The target is the bacterial UPF0235 protein DMF54_14045, or possibly one domain of it: MELRVKVVPGASRSEIAGILGDRLKVRVAAPPEAGKANRALLDLLTTWLGVREVEIVAGHSAAKKTVRVRGLSSVPGWGDSEER

The starting nanobody, numbered sequentially along its chain: EVQLVESGGGLVQPGGSLRLSCAASGGTISSYDIGWFRQAPGKEREFVAAILRGGGLTAYADSVKGRFTISADNSKNTAYLQMNSLKPEDTAVYYCAKMQPNGDKDWGQGTLVTVSS

A model of the two together, with the target as the first chain:
Amino acid sequence: MELRVKVVPGASRSEIAGILGDRLKVRVAAPPEAGKANRALLDLLTTWLGVREVEIVAGHSAAKKTVRVRGLSSVPGWGDSEER
Amino acid sequence: EVQLVESGGGLVQPGGSLRLSCAASGGTISSYDIGWFRQAPGKEREFVAAILRGGGLTAYADSVKGRFTISADNSKNTAYLQMNSLKPEDTAVYYCAKMQPNGDKDWGQGTLVTVSS
Repeated sequence: MELRVKVVPGASRSEIAGILGDRLKVRVAAPPEAGKANRALLDLLTTWLGVREVEIVAGHSAAKKTVRVRGLSSVPGWGDSEER
Repeated sequence: EVQLVESGGGLVQPGGSLRLSCAASGGTISSYDIGWFRQAPGKEREFVAAILRGGGLTAYADSVKGRFTISADNSKNTAYLQMNSLKPEDTAVYYCAKMQPNGDKDWGQGTLVTVSS
């Protein structure tokens, strides 16, 4: 499953902040540099979904990212997870 | 504070169906991210399905995709897990949970599902 996210770094706490269009908005309590925000994002999603295999597959240095979550599938109600 | 109460568990033969209910009180289910999880004997609790933000998004574990359907009825303040084509490996205690923004869960008490001949 691929999740489209928008990350807000430098927040006071890490949290799932809602849905913004087709993206999951995520605040992270980490600065944007040196992969710290990316690590905080993956840690939160791992905990929130109760899974262990999440990785960023697009947008490593951008606020808008795509995260692959292994072992889950979106049917129906998720946005389009197919990359073209 | 939200309270969640599961019901609908029981004994069913392989290939059978059950519908689990997760009734919410102290809050409005359409404003929550609701998940179903299960714990088989001797195993860790695992993700089964989630319905986000009053039904806008759903996700399933690959092991149940196509057999289980999560839904919500906002007028009854209740989430459901329809379980079809049940297999012995689906035997577990099933929990519903409010999935908090920080990753914490507000768990229900659980309902036992046994799939056996």

All structures and binding effects described here are predicted by computer, and none has been measured.

Problem 1. The starting nanobody is the incumbent, the best design so far. In its CDR3, Gln100 hydrogen-bonds through its backbone to target Trp48, and Gly103 grazes target Leu44, Thr47 and Trp48. What do Gln100Asn and Gly103Ala do?

Solution. Predicted binding is improved, and both swaps are kept. Ala103 packs against target Thr47 and Trp48, although Asn100 only grazes Trp48 and binder Asp33 stops packing there. The added methyl may fill a gap beside this helix, but neither swap is tested alone.

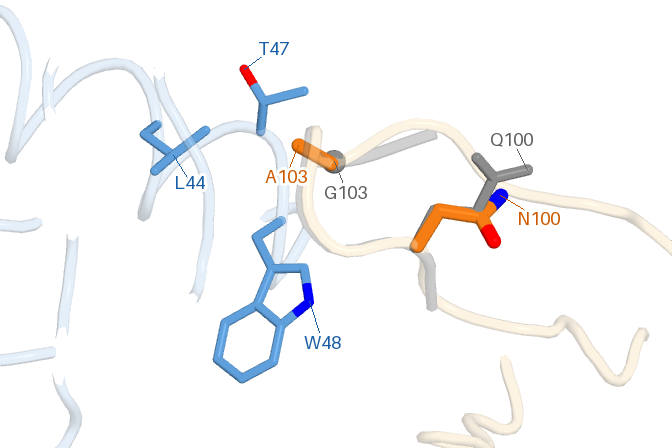
Gln100Asn and Gly103Ala near target Leu44, Thr47 and Trp48, with old side chains gray, new ones orange and target residues blue. Dashes in these pictures mark polar contacts in a single prediction; the text follows the consensus of the predictions, so the two can differ.

Problem 2. Asp33 in CDR1 brushes target Trp48, while Leu57 in CDR2 rests on target Ile19 and Trp78. How do Asp33Ser and Leu57Ile fare?

Solution. Predicted affinity is lower, so the incumbent stays. No reliable bound structure emerges. Isoleucine branches next to the backbone and may fit poorly, or the lost aspartate may matter.

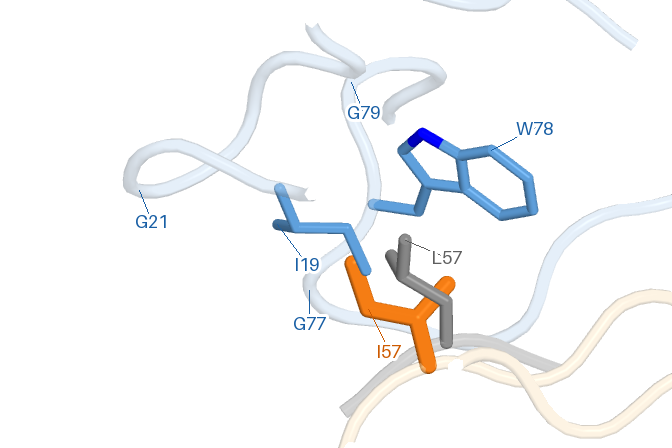
Leu57Ile beside target Ile19 and Trp78.

Problem 3. Leu52 in CDR2 lies against target Trp48 and Trp78. Pro101 in CDR3 shares a backbone hydrogen bond with target Ile16. What follows from Leu52Tyr and Pro101Val?

Solution. The variant is predicted to bind far more weakly and is dropped. Its placement is uncertain. Tyrosine may bury a hydroxyl among nonpolar groups, or losing proline's ring may loosen CDR3.

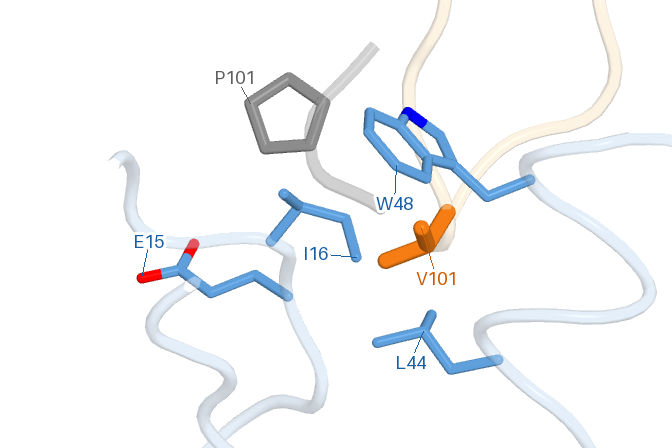
Pro101Val overlaid on the incumbent's pose, near target Glu15 and Ile16.

Problem 4. Gly56 in CDR2 has no lasting target contact, and Leu57 packs against target Ile19 and Trp78. What is the effect of Gly56Ser with Leu57Tyr?

Solution. Predicted binding is essentially unchanged, and the incumbent stays. Ser56 finds no steady partner, while Tyr57 keeps both of leucine's, suggesting that a ring can do the same job.

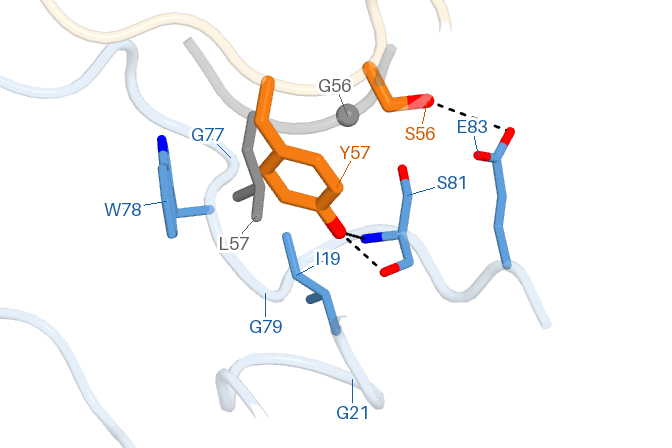
Gly56Ser and Leu57Tyr near target Ile19 and Trp78.

Problem 5. With Leu57 still resting on target Ile19 and Trp78, what does Leu57Phe do alone?

Solution. Predicted affinity is about the same, so leucine remains. Phe57 keeps target Trp78 and trades Ile19 for Ser74. The site seems to accept extra bulk without rewarding it.

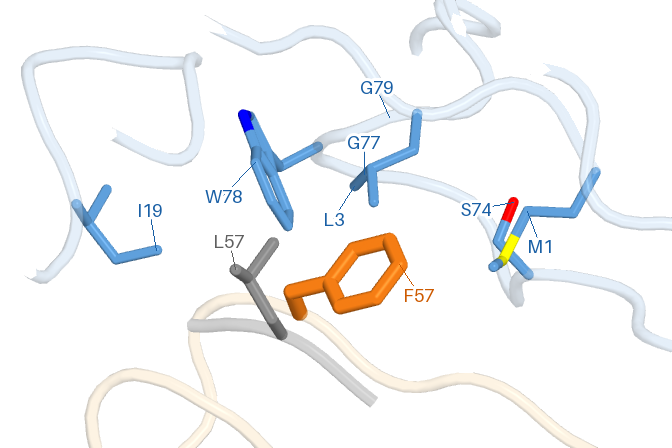
Leu57Phe among target Ile19, Ser74 and Trp78.

Problem 6. Leu52 contacts target Trp48 and Trp78, and Thr58 in CDR2 pairs its backbone with that of target Val75. What comes of Leu52Phe and Thr58Gln?

Solution. This variant is predicted to bind more tightly and becomes the incumbent. Phe52 retains both tryptophans and also reaches target Ile19, while Gln58 preserves the backbone bond. Wider nonpolar contact may help, though the two effects cannot be separated.

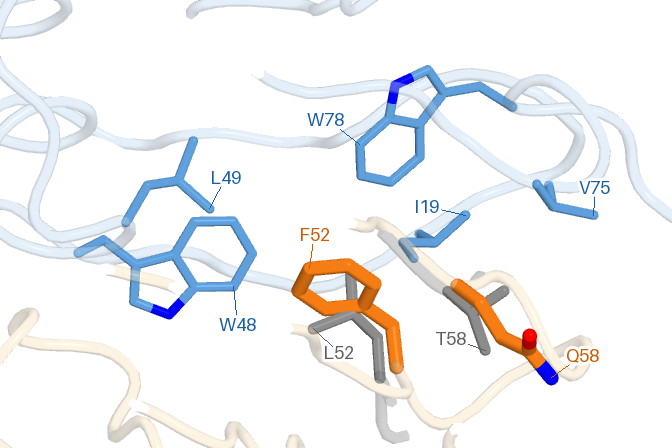
Leu52Phe and Thr58Gln with target Ile19, Trp48, Val75 and Trp78.

Problem 7. Phe52 spans target Ile19, Trp48 and Trp78, and Pro101 holds its backbone bond to target Ile16. How does the design respond to Phe52Leu and Pro101His?

Solution. Predicted binding is greatly reduced, and both swaps are discarded. The complex cannot be modelled with confidence. Earlier incumbents carried Leu52, so suspicion falls on losing the proline, which may hold the loop in shape.

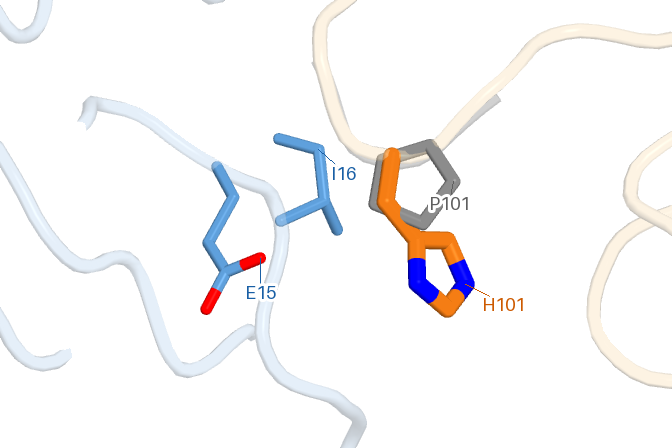
Pro101His next to target Glu15 and Ile16.

Problem 8. Gln58 is hydrogen-bonded to target Val75, backbone to backbone. What does Gln58Ile do?

Solution. Predicted affinity hardly moves, and glutamine stays. Ile58 makes the same bond, although binder Phe52 loses target Ile19 and binder Ala59 loses target Met1. A main-chain interaction plausibly tolerates quite different side chains.

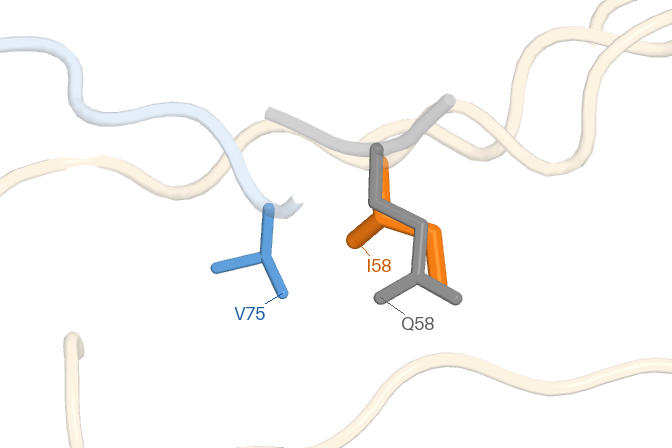
Gln58Ile beside target Val75.

Problem 9. Phe52 touches target Ile19, Trp48 and Trp78, while Met99 in CDR3 packs against target Trp48 and Leu49. What happens with Phe52Trp and Met99Phe?

Solution. Predicted affinity is much lower, leaving the incumbent in place. There is no dependable structure to inspect. Both swaps add bulk around target Trp48, so either could crowd it.

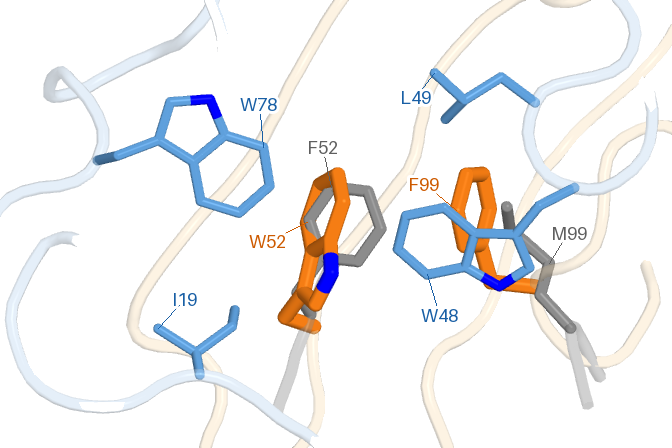
Phe52Trp and Met99Phe overlaid on the incumbent's pose, around target Trp48, Leu49 and Trp78.

Problem 10. Phe52 has those same three partners, and Gly56 skims target Val75 and Pro76. How do Phe52Leu and Gly56Arg fare?

Solution. Predicted binding is improved, and both swaps carry forward. Leu52 packs only against target Trp48, Arg56 brushes target Ile19 and Gly21, and binder Arg53 gains packing on target Leu24. These contacts do not clearly explain the gain, but the ring at 52 appears dispensable.

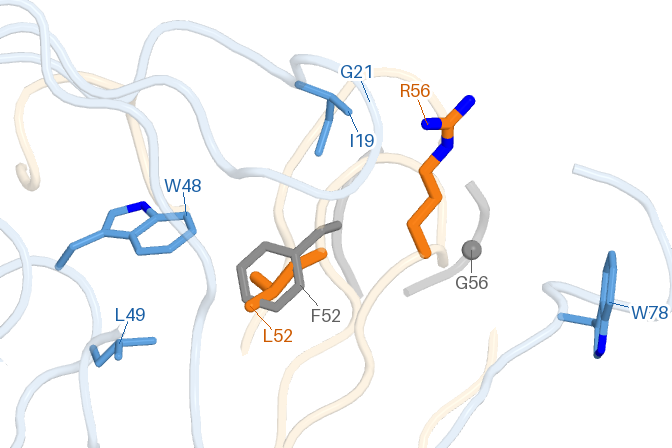
Phe52Leu and Gly56Arg near target Ile19, Gly21 and Trp48.

Problem 11. Gly54 in CDR2 lacks a steady target partner, whereas Met99 sits on target Trp48 and Leu49. What do Gly54Lys and Met99Phe do?

Solution. The variant is predicted to bind much more weakly and is set aside. Its binding mode is unresolved. Phe99 also appears in step 9, hinting that a rigid ring cannot replace flexible methionine, though losing Gly54 may contribute.

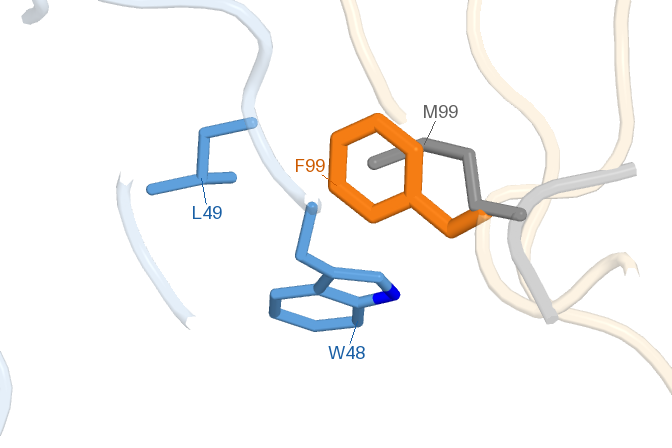
Met99Phe overlaid on the incumbent's pose, by target Trp48 and Leu49.

Problem 12. Ala103 nestles against target Thr47 and Trp48. What is the effect of Ala103Pro?

Solution. Predicted binding is sharply reduced by this swap alone, so alanine stays. No trustworthy pose is found. Proline restricts the backbone and removes its amide hydrogen, which may distort CDR3 where it meets the helix.

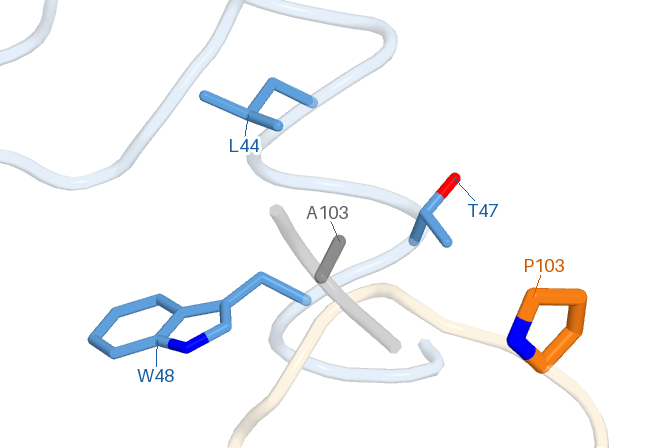
Ala103Pro overlaid on the incumbent's pose, near target Leu44, Thr47 and Trp48.

Problem 13. Gly54 makes no regular target contact, and Gly55 lightly touches target Gly77 and Trp78. What follows from Gly54Asp and Gly55Asp?

Solution. Predicted affinity is far lower, and neither swap is kept. The pose is in doubt. Two new negative charges may repel the target's acidic tail, which includes Asp80, Glu82 and Glu83, or the turn may need Gly54.

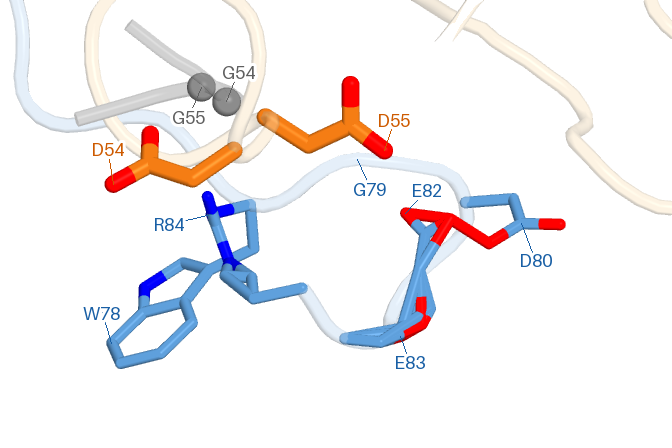
Gly54Asp and Gly55Asp overlaid on the incumbent's pose, near target Trp78, Asp80, Glu82 and Glu83.

Problem 14. Arg53 in CDR2 lies against target Ile19 and Leu24. Lys105 in CDR3 hydrogen-bonds to the backbone of target Thr47 and Trp48. What comes of Arg53Tyr and Lys105Gly?

Solution. The incumbent stays, as the variant is predicted to bind far more weakly. It has no convincing placement. Glycine cannot make lysine's side-chain bonds, and both swaps remove a positive charge, so either could be responsible.

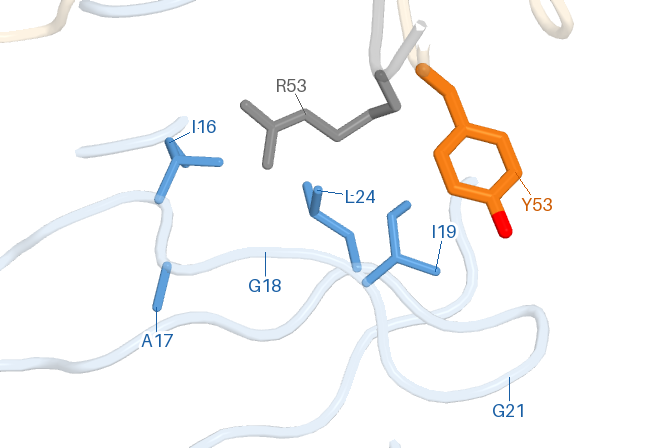
Arg53Tyr overlaid on the incumbent's pose, beside target Ile19 and Leu24.

Problem 15. Gly55 makes only glancing contact with target Gly77 and Trp78. What does Gly55Pro do?

Solution. Predicted affinity is higher, and the swap is adopted. Pro55 packs against target Leu3 and Leu24, while binder Arg53 leaves target Ile19 and Leu24. Binder Arg56 gains a backbone bond with target Gly77, Leu57 packs on target Ser74, and Asp62 bonds to the backbone of target Ser73. Proline probably reshapes the loop while covering a nonpolar patch.

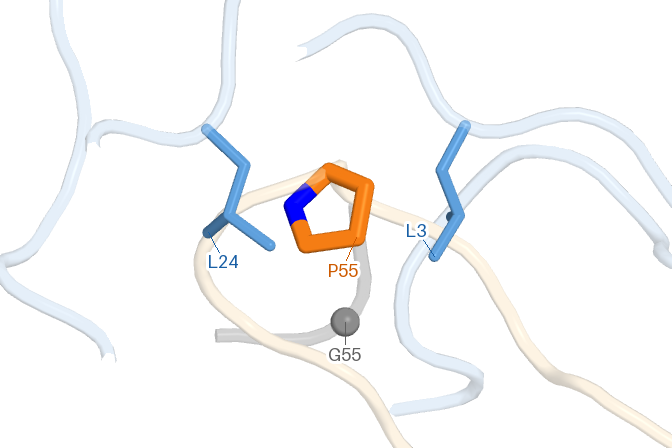
Gly55Pro by target Leu3 and Leu24, with the old binder overlaid on the new pose.

Problem 16. Arg53 now forms a salt bridge with target Asp80, and Pro101 retains its backbone bond to target Ile16. How do Arg53Met and Pro101Ile fare?

Solution. Predicted binding is greatly reduced, and the incumbent stands. The modelled complex is unreliable. Methionine cannot form the salt bridge, and every variant lacking Pro101 fares badly, though always with a second swap present.

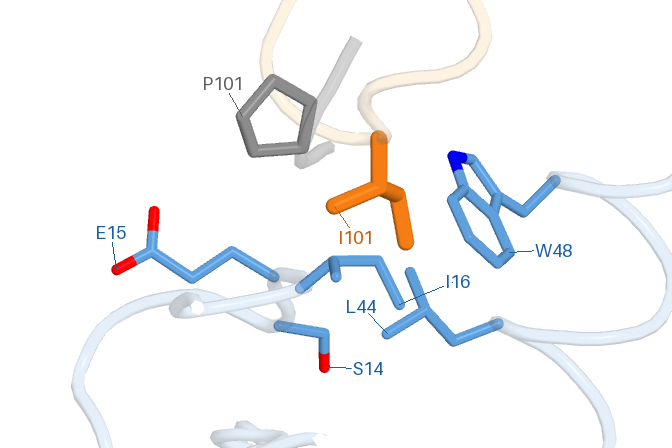
Pro101Ile overlaid on the incumbent's pose, near target Glu15, Ile16 and Trp48.

The best design comes from step 15 and is predicted to bind far more tightly than the start. It carries Gly55Pro, Gly56Arg, Thr58Gln, Gln100Asn and Gly103Ala, with leucine restored at 52: EVQLVESGGGLVQPGGSLRLSCAASGGTISSYDIGWFRQAPGKEREFVAAILRGPRLQAYADSVKGRFTISADNSKNTAYLQMNSLKPEDTAVYYCAKMNPNADKDWGQGTLVTVSS

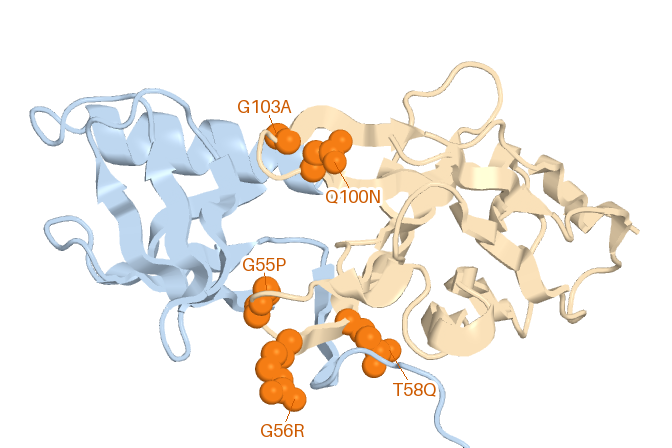
The final complex, with the target pale blue, the binder pale orange and side chains that differ from the start as orange spheres.

The predictions favor a binder that surrounds target Trp48 with small or flexible nonpolar side chains: Leu52, Met99 and Ala103, with phenylalanine also acceptable at 52. Binder Lys105 supplies hydrogen bonds to the same helix, and Pro101 presents its backbone to target Ile16. In CDR2, they favor Pro55 against target Leu3 and Leu24, and a positive Arg53 facing target Asp80.

Binder positions 56, 58, 60 and 62 pair through their backbones with target Gly77, Val75, Ser73 and Gly71, respectively. Position 58 accepts polar or nonpolar side chains, and 57 accepts leucine or an aromatic ring.

The clearest swap to avoid is proline at 103. On the less certain evidence of paired swaps, the predictions also disfavor phenylalanine at 99, tyrosine or tryptophan at 52, isoleucine at 57, acids at 54 and 55, and giving up Asp33, Arg53, Gly54, Pro101 or Lys105.